A phenylalanine sat on a helix at one side of the binding site, beside a glutamate and an aspartate, so that a greasy ring and acidic side chains shared one surface. It belonged to the target, an AlpA family phage regulatory protein from Mesorhizobium, for which a 94-residue minibinder was varied. All structures and binding effects here were model predictions, and experiments might show otherwise.

Target sequence: MAKVYGAMTNATISVPRCKYVVEEFALDIMGWTASQLRYAQDYNGFPLPVRGMSVLVLETDDIARWARSRQYQVVRHTIGGT

Starting binder: MTEKQLELYAELANKLYKNFKDIAASVSGVPVKVYVQIHEDGSITVSFKFPEDLSPEETKKYREKIEKKFKKNIKKIIKEYEENGIVKIFLFEQ

Here is the predicted structure of the unmutated complex.
């Protein structure tokens, strides 16, 4: 019998269906501190902000894809919808 | 959406985020979660959530004050960006 690693204990995150979020929103989505976000970007392949921008935004599809690959339970919902 | 439009909308989103956080902190003193989203069509949603342990009366009081101040500030912010395209900003309480 294969054990279900991560699926029983992984955090569930809600990634909004919008195109982009500001970086501080990504912290709330993942439940991370700024240091944890930086570490994930530097060493664990977490999405970097869109290049060439003076302000930091991340594509939500990239966040969702990364999280699924790391055994998070990912839901995509519209914040502000019913 | 072009790269120039994205840069504009990202700058606007960050400004809205900071403005809302400042207002929420000044009015309520409670940790209000603030979310800012940029949608495919370039519209922006600012949404917020109060802590679950606030009473309905406290929530209503803070909501009214925060929304009033934020809506006044949005008018000024929108004027700064109107020359660069259509600006659609939505405010939503979760």
């Amino acid at each position: 019998m294969a054990k279900v690693y991560g699926a029983m204990t992984n955090a569930t995150i809600s990634v909004p269906r919008c195109k982009y979020v500001v970086e501080e929103f990504a912290l709330d989505i993942m439940g991370w501190t700024a240091s944890q976000l930086r570490y994930a970007q530097d060493y664990n392949g977490f999405p970097l902000p869109v290049r060439g921008m003076s302000v930091l935004v991340l594509e939500t599809d990239d966040i969702a894809r990364w999280a699924r690959s790391r055994q998070y339970q990912v839901v995509r919902h519209t914040i502000g919808g019913t | 959406m072009t790269e120039k439009q994205l840069e504009l909308y990202a700058e606007l989103a960050n400004k809205l985020y900071k403005n809302f956080k400042d207002i929420a902190a000044s009015v309520s003193g409670v940790p209000v979660k603030v979310y800012v989203q940029i949608h495919e069509d370039g519209s922006i949603t600012v949404s917020f959530k109060f802590p679950e342990d606030l009473s309905p009366e406290e929530t209503k009081k803070y909501r009214e004050k925060i929304e009033k101040k934020f809506k006044k500030n949005i008018k000024k912010i929108i004027k700064e960006y109107e020359e660069n395209g259509i600006v659609k900003i939505f405010l939503f309480e979760q």

The binder's first strand paired with the target's backbone at K19 and Y20 and ran past that phenylalanine, F25. Its first helix lay against target residues including M53, V55 and V57, and its tail reached the target's I79 loop. Each mutant was built on and compared with the reference, meaning the best design so far, initially the starting binder.

The first mutant, K18R/S47E, changed the binder's K18, a first-helix residue with no lasting target contact, and S47, which grazed the target's I79 from the second strand. It was predicted to bind far less strongly than the reference. No reliable pose emerged to show which change was responsible, and both were dropped.

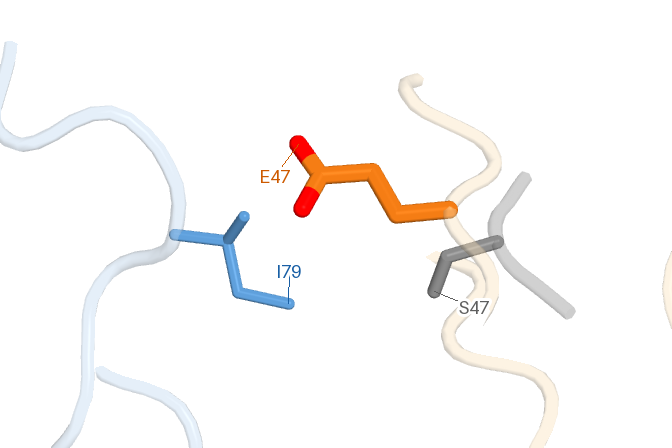
S47E is shown near the target's I79, with the old side chain gray, the new one orange and the target's residues blue. The close-ups each come from a single predicted structure, whose polar contacts are dashed; the text counts only contacts that most of the models share.

E7S/I38Y/Q94V replaced binder residues that lay against the target's M53, Y20 and I79, respectively, with I38 also supplying the backbone pairing. With these in place, the binder was expected to underperform the reference badly, and its pose was uncertain. Tyrosine may have crowded the paired strands, although either other change could have contributed.

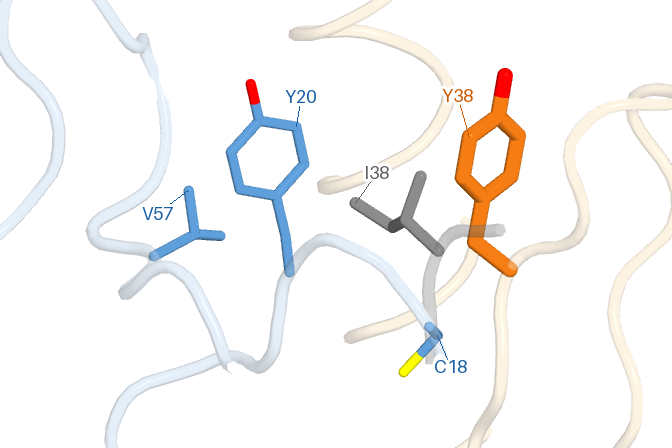
I38Y is shown with the target's C18, Y20 and V57.

In S47E/F92Y, the serine near the target's I79 changed along with the binder's F92, which rested on the target's G80. The complex was predicted to form far less readily, and no dependable pose was found. S47E had now featured in two large losses, but with a different companion each time, so it was only a suspect.

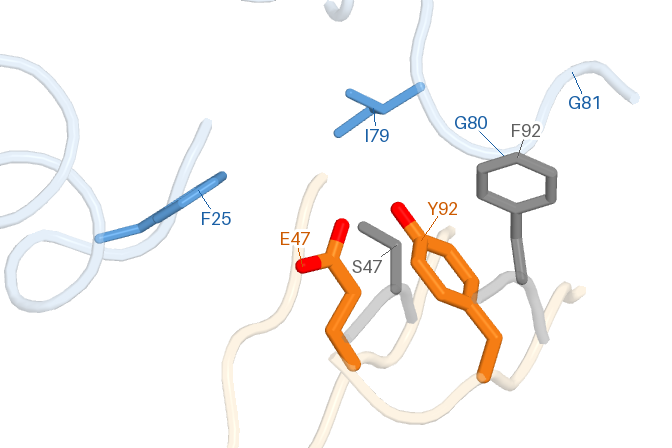
F92Y and S47E are shown with the target's F25, I79, G80 and G81.

E11D/Y17F altered the binder's first helix, where E11 brushed the target's V55 and Y17 hydrogen-bonded to the target's E24. The computed effect was unfavorable for binding, and the pose was unresolved. Phenylalanine lacks the hydroxyl for that bond, and aspartate suits helices less well than glutamate, so either change might have hurt.

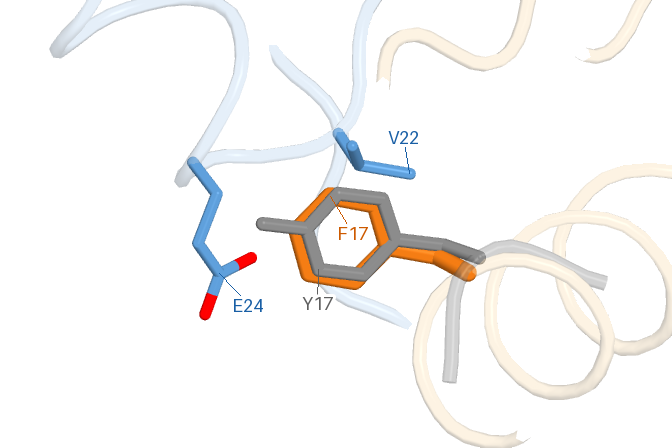
Y17F is shown with the target's V22 and E24.

V34I enlarged a residue of the binder's first strand that had no stable target contact. Bearing this change, the binder was predicted to bind less strongly. It could not be placed with confidence, and the contacts offered no explanation.

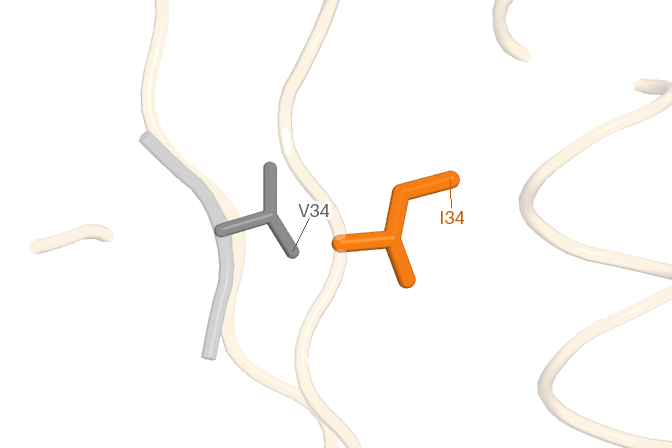
V34I is shown with no target residue close enough to draw.

V34Y put an aromatic ring at the same non-contacting position. The prediction for this mutant was that it bound worse, again without a trustworthy pose. Since both larger side chains lost ground, the position may have had little spare room.

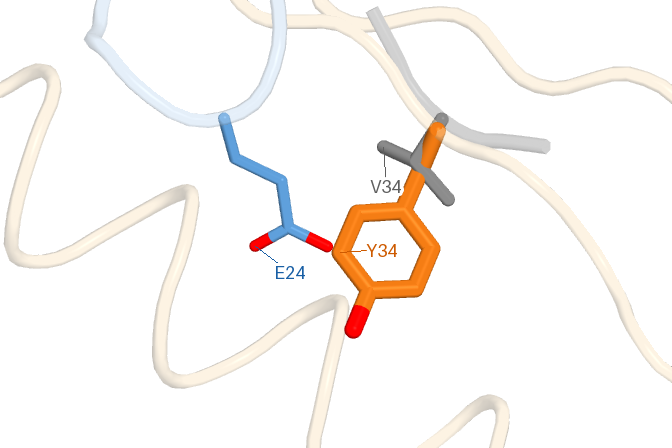
V34Y is shown with the target's E24.

I38T/S47E changed the binder's isoleucine lying against the target's Y20 and the serine beside the target's I79. Modelled binding was far weaker than the reference's, with no settled pose. Threonine keeps isoleucine's branching but offers less nonpolar surface, a plausible cost that could not be separated from that of S47E. The starting binder remained the reference.

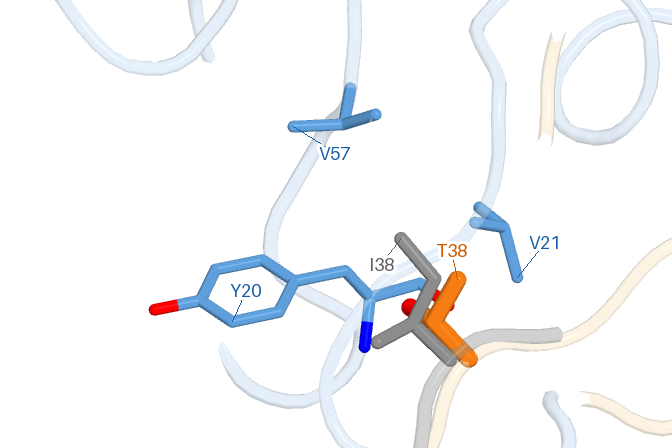
I38T is shown with the target's Y20, V21 and V57, with the mutant laid onto the earlier design's pose.

H39F/T45A involved neighboring binder strands: H39 touched the target's C18, while T45 had no regular partner. With both changes in place, the binder was predicted to outbind the reference, and it took over that role. F39 kept the C18 contact, and both new residues reached the target's I79. Nonpolar side chains probably suited this cysteine and isoleucine patch, though neither change was tested alone.

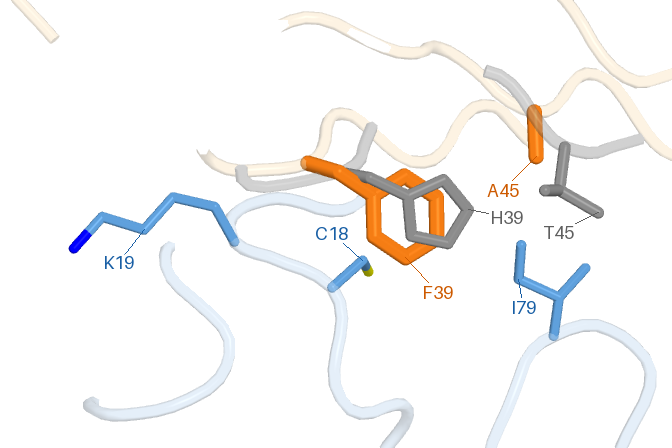
H39F and T45A are shown with the target's C18, K19 and I79.

A13K/Y17I returned to the binder's first helix, where A13 made no consistent contact and Y17 now only skimmed the target's E24. The modelled complex formed far less readily and had no reliable pose, so the pair was discarded. A long, charged lysine might not have fitted in alanine's place, or isoleucine might have been a poor substitute for the ring.

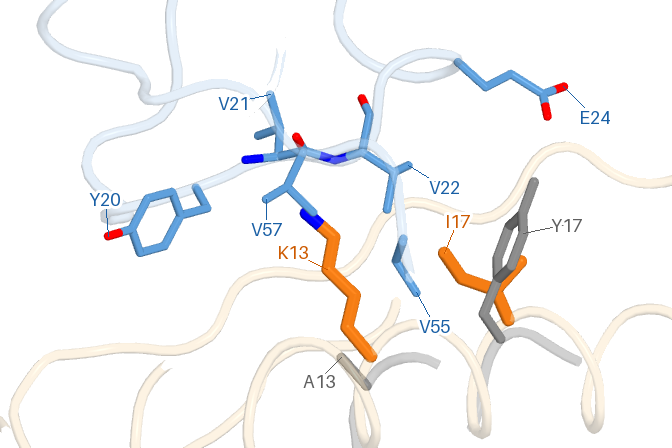
Y17I and A13K, laid onto the earlier design's pose, are shown with target residues including V22, E24 and V55.

Q37V changed a glutamine in the binder's first strand that lay against the target's P16, C18 and F25. The predicted effect was highly favorable for binding, and this mutant became the reference. V37 nestled among the target's C18, V21, F25 and I79. The binder's L6 lost touch with the target's M53, but its F90 met the target's G81, its L91 paired backbones with the target's T82, and its F92 reached the target's F25. Valine is compact, nonpolar and comfortable in strands, so it probably matched this hydrophobic patch better than an amide and let the surrounding segments close in.

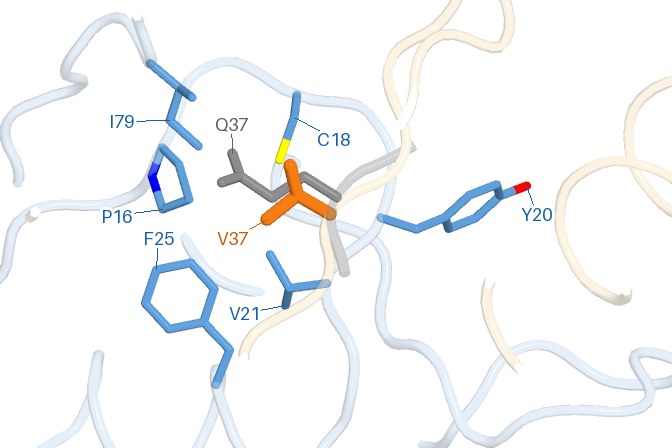
Q37V is shown with target residues including C18, V21, F25 and I79.

E7K/Y35F changed the binder's E7, by then without a steady contact, and Y35, which lay against the target's E24, F25 and D28 and hydrogen-bonded to D28. Bearing both, the binder was predicted to bind more strongly, and both were carried forward. F35 kept the same neighbors without the hydrogen bond, while K7 found no lasting partner. The ring may have mattered more than its hydroxyl, although the charge reversal could also have helped.

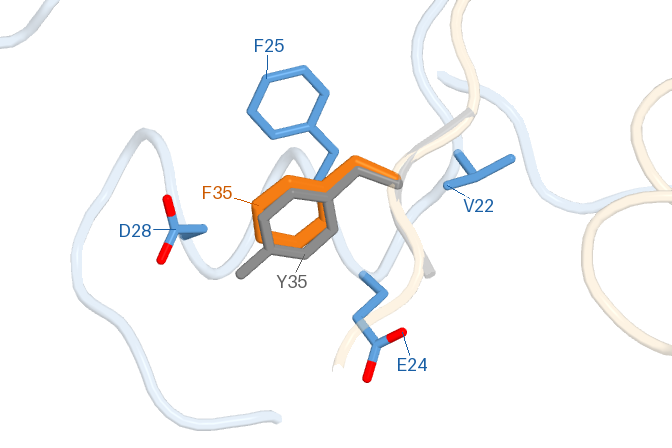
Y35F is shown with the target's V22, E24, F25 and D28.

E3Q/K49Q/F92Y altered the binder's non-contacting E3, its K49, which formed a salt bridge with the target's D28, and its F92, which touched the target's F25 and I79. Put simply, this mutant was predicted to bind much worse, and it was dropped. Q3 stayed clear of the target, Q49 hardly reached D28, and Y92 kept only I79. The binder's V34, F90 and L91 also lost their respective contacts with the target's E24, G81 and T82. Both the missing charge pair and the disturbed tail were plausible causes.

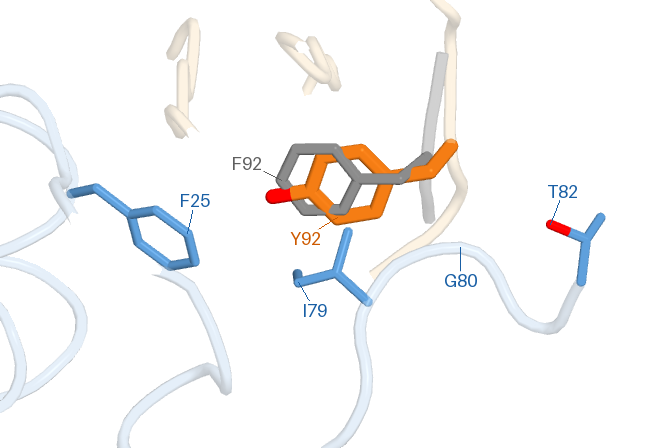
F92Y is shown with the target's F25, I79, G80 and T82.

V34P/S47E changed the binder's V34, whose backbone now hydrogen-bonded to the target's E24, and S47, which no longer held a contact. Predicted binding fell far below that of the reference, which was retained. P34 lost the bond and E47 lay against the target's I79. Other contacts disappeared too, including a salt bridge from the binder's K21 to the target's E24. Proline has no backbone amide hydrogen to donate, and a carboxylate is a poor neighbor for isoleucine, so both changes may have been costly.

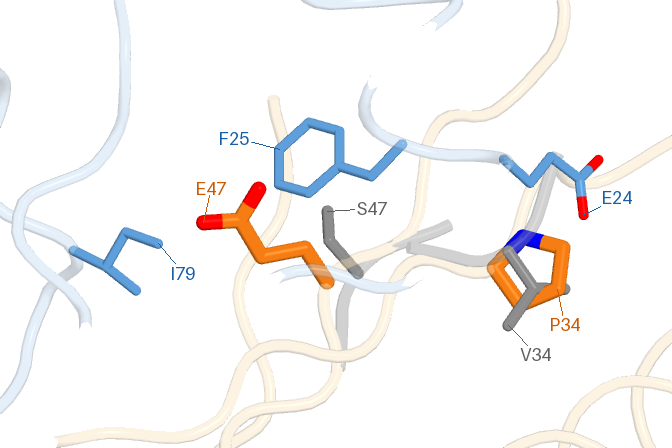
V34P and S47E are shown with the target's E24, F25 and I79.

E3Q/K18R/Q94N combined changes at two non-contacting helix positions with a shortening of the binder's terminal Q94, which rested on the target's F25. With these in place, the binder was expected to outbind the reference, and it replaced it. N94 kept F25 and hydrogen-bonded to the target's D28, Q3 grazed the target's M53, and R18 remained unengaged. The binder's K7 also reached M53, and its N14 bonded to the backbone of the target's S54. The shorter amide may have been better placed for D28, but the gain belonged to the trio.

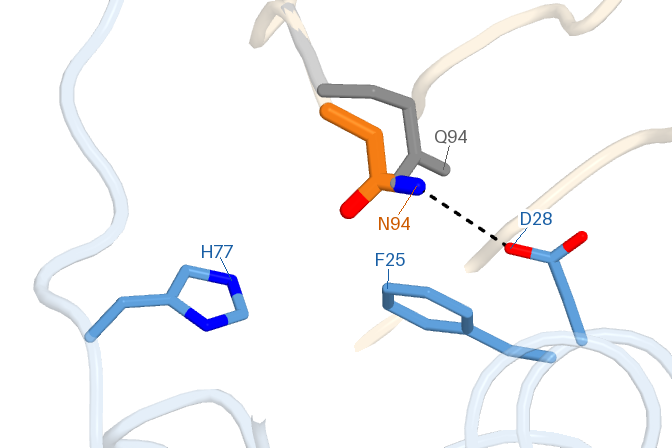
Q94N is shown with the target's F25, D28 and H77.

N14L replaced the binder asparagine that made that backbone bond and touched the target's S54 and V55. Upon this change, the complex was computed to form less readily, so N14 stayed. Leucine touched the same residues, but its side chain could not hydrogen-bond. New backbone bonds from the binder's A10 and E11 to S54 apparently did not make up for this, or for the binder's K7 and L91 parting from the target's M53 and T82.

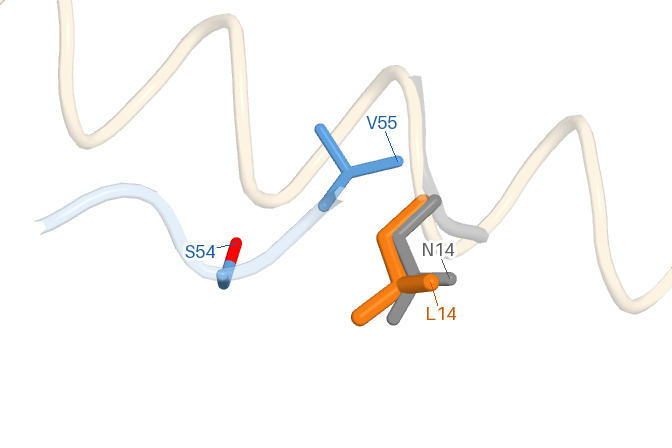
N14L is shown with the target's S54 and V55.

F35Y/E67L restored the hydroxyl to the binder ring beside the target's E24, F25 and D28, and changed E67, a second-helix residue without a stable target contact. The modelled effect on binding was strongly unfavorable, and neither change was kept. Y35 regained its bond to D28, yet the binder's K7 left the target's M53 and its E40 lost a salt bridge to the target's K19. An added hydrogen bond thus guaranteed nothing, although E67L might have done the damage indirectly.

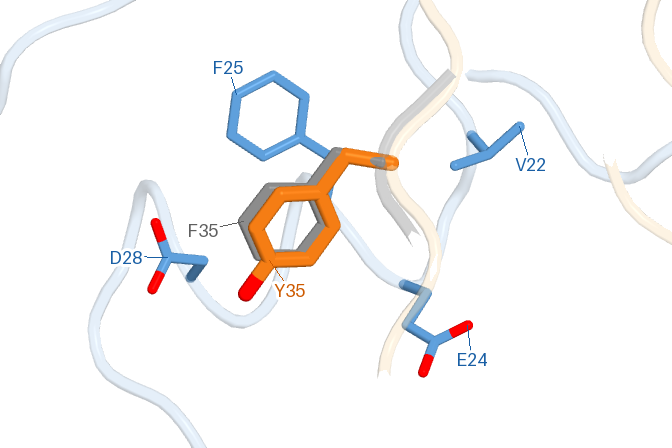
F35Y is shown with the target's V22, E24, F25 and D28.

F92Y, on its own, added a hydroxyl to the binder ring touching the target's F25 and I79. Bearing it, the binder was predicted to bind less strongly, and the reference stood. Y92 lost F25, the binder's F90 and L91 let go of the target's G81 and T82, and its N14 lost the bond to the target's S54. The same tail contacts had vanished in E3Q/K49Q/F92Y, suggesting that the hydroxyl fitted poorly in this nonpolar cluster.

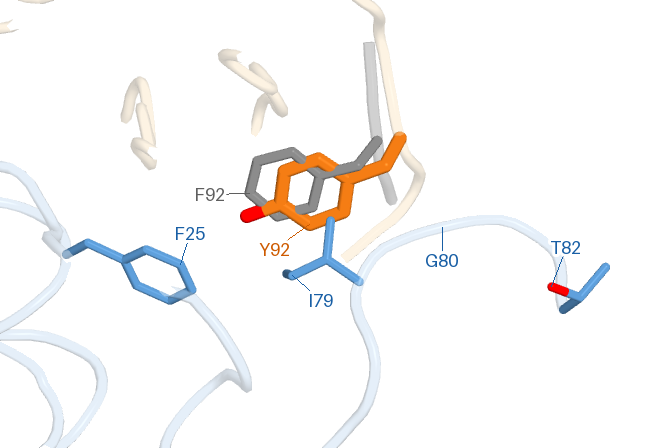
F92Y is shown with the target's F25, I79, G80 and T82.

N14H put a ring in place of the binder amide that bonded to the target's S54 and touched its V55. This mutant bound worse in the prediction and was set aside. H14 retained only V55, and the binder's K7 lost the target's M53. Histidine can form hydrogen bonds but, like leucine, made none to S54, so asparagine's size and geometry probably mattered.

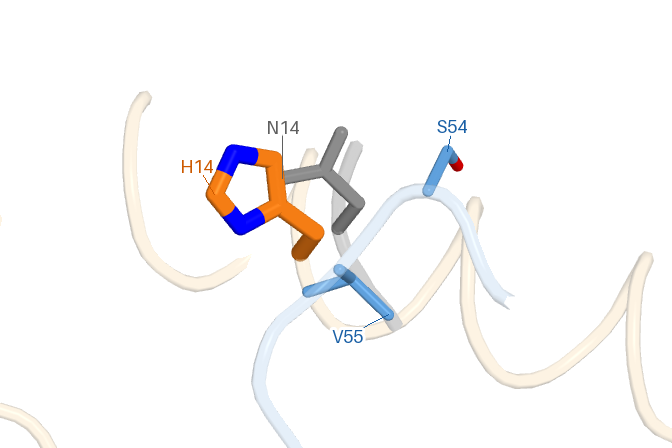
N14H is shown with the target's S54 and V55.

The best design overall carried E3Q/E7K/K18R/Y35F/Q37V/H39F/T45A/Q94N. It was predicted to bind far better than the starting binder, and its interface was modelled with confidence.

Final binder: MTQKQLKLYAELANKLYRNFKDIAASVSGVPVKVFVVIFEDGSIAVSFKFPEDLSPEETKKYREKIEKKFKKNIKKIIKEYEENGIVKIFLFEN

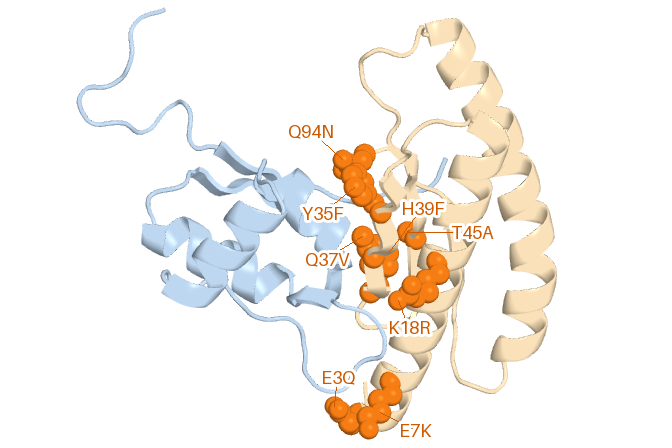
The whole final complex is shown with the target pale blue, the binder pale orange and the side chains that differ from the start as orange spheres.

The predictions favored a binder strand that paired with the target's backbone, through V36 to the target's V22 and through I38 to the target's K19 and Y20, while presenting nonpolar side chains to the target's C18, V21, F25 and I79. A compact valine at binder position 37 had the clearest support, and phenylalanine did better than tyrosine at 92. The binder's F35, F39 and A45 fitted the same pattern, though each arrived with another change. Around this center, the favored design used polar side chains: N14 for the backbone of the target's S54, Y17 and K21 for the target's E24, K49 and N94 for the target's D28, and E40 for the target's K19. The backbone of the binder's L91 held the target's end at T82.

The predictions disfavored isoleucine or tyrosine at binder position 34, leucine or histidine at 14, and a hydroxyl on the ring at 92. Glutamate at 47, proline at 34, and replacements of the binder's Y17, I38 or K49 also looked best avoided, with less certainty because they were tried only in combination.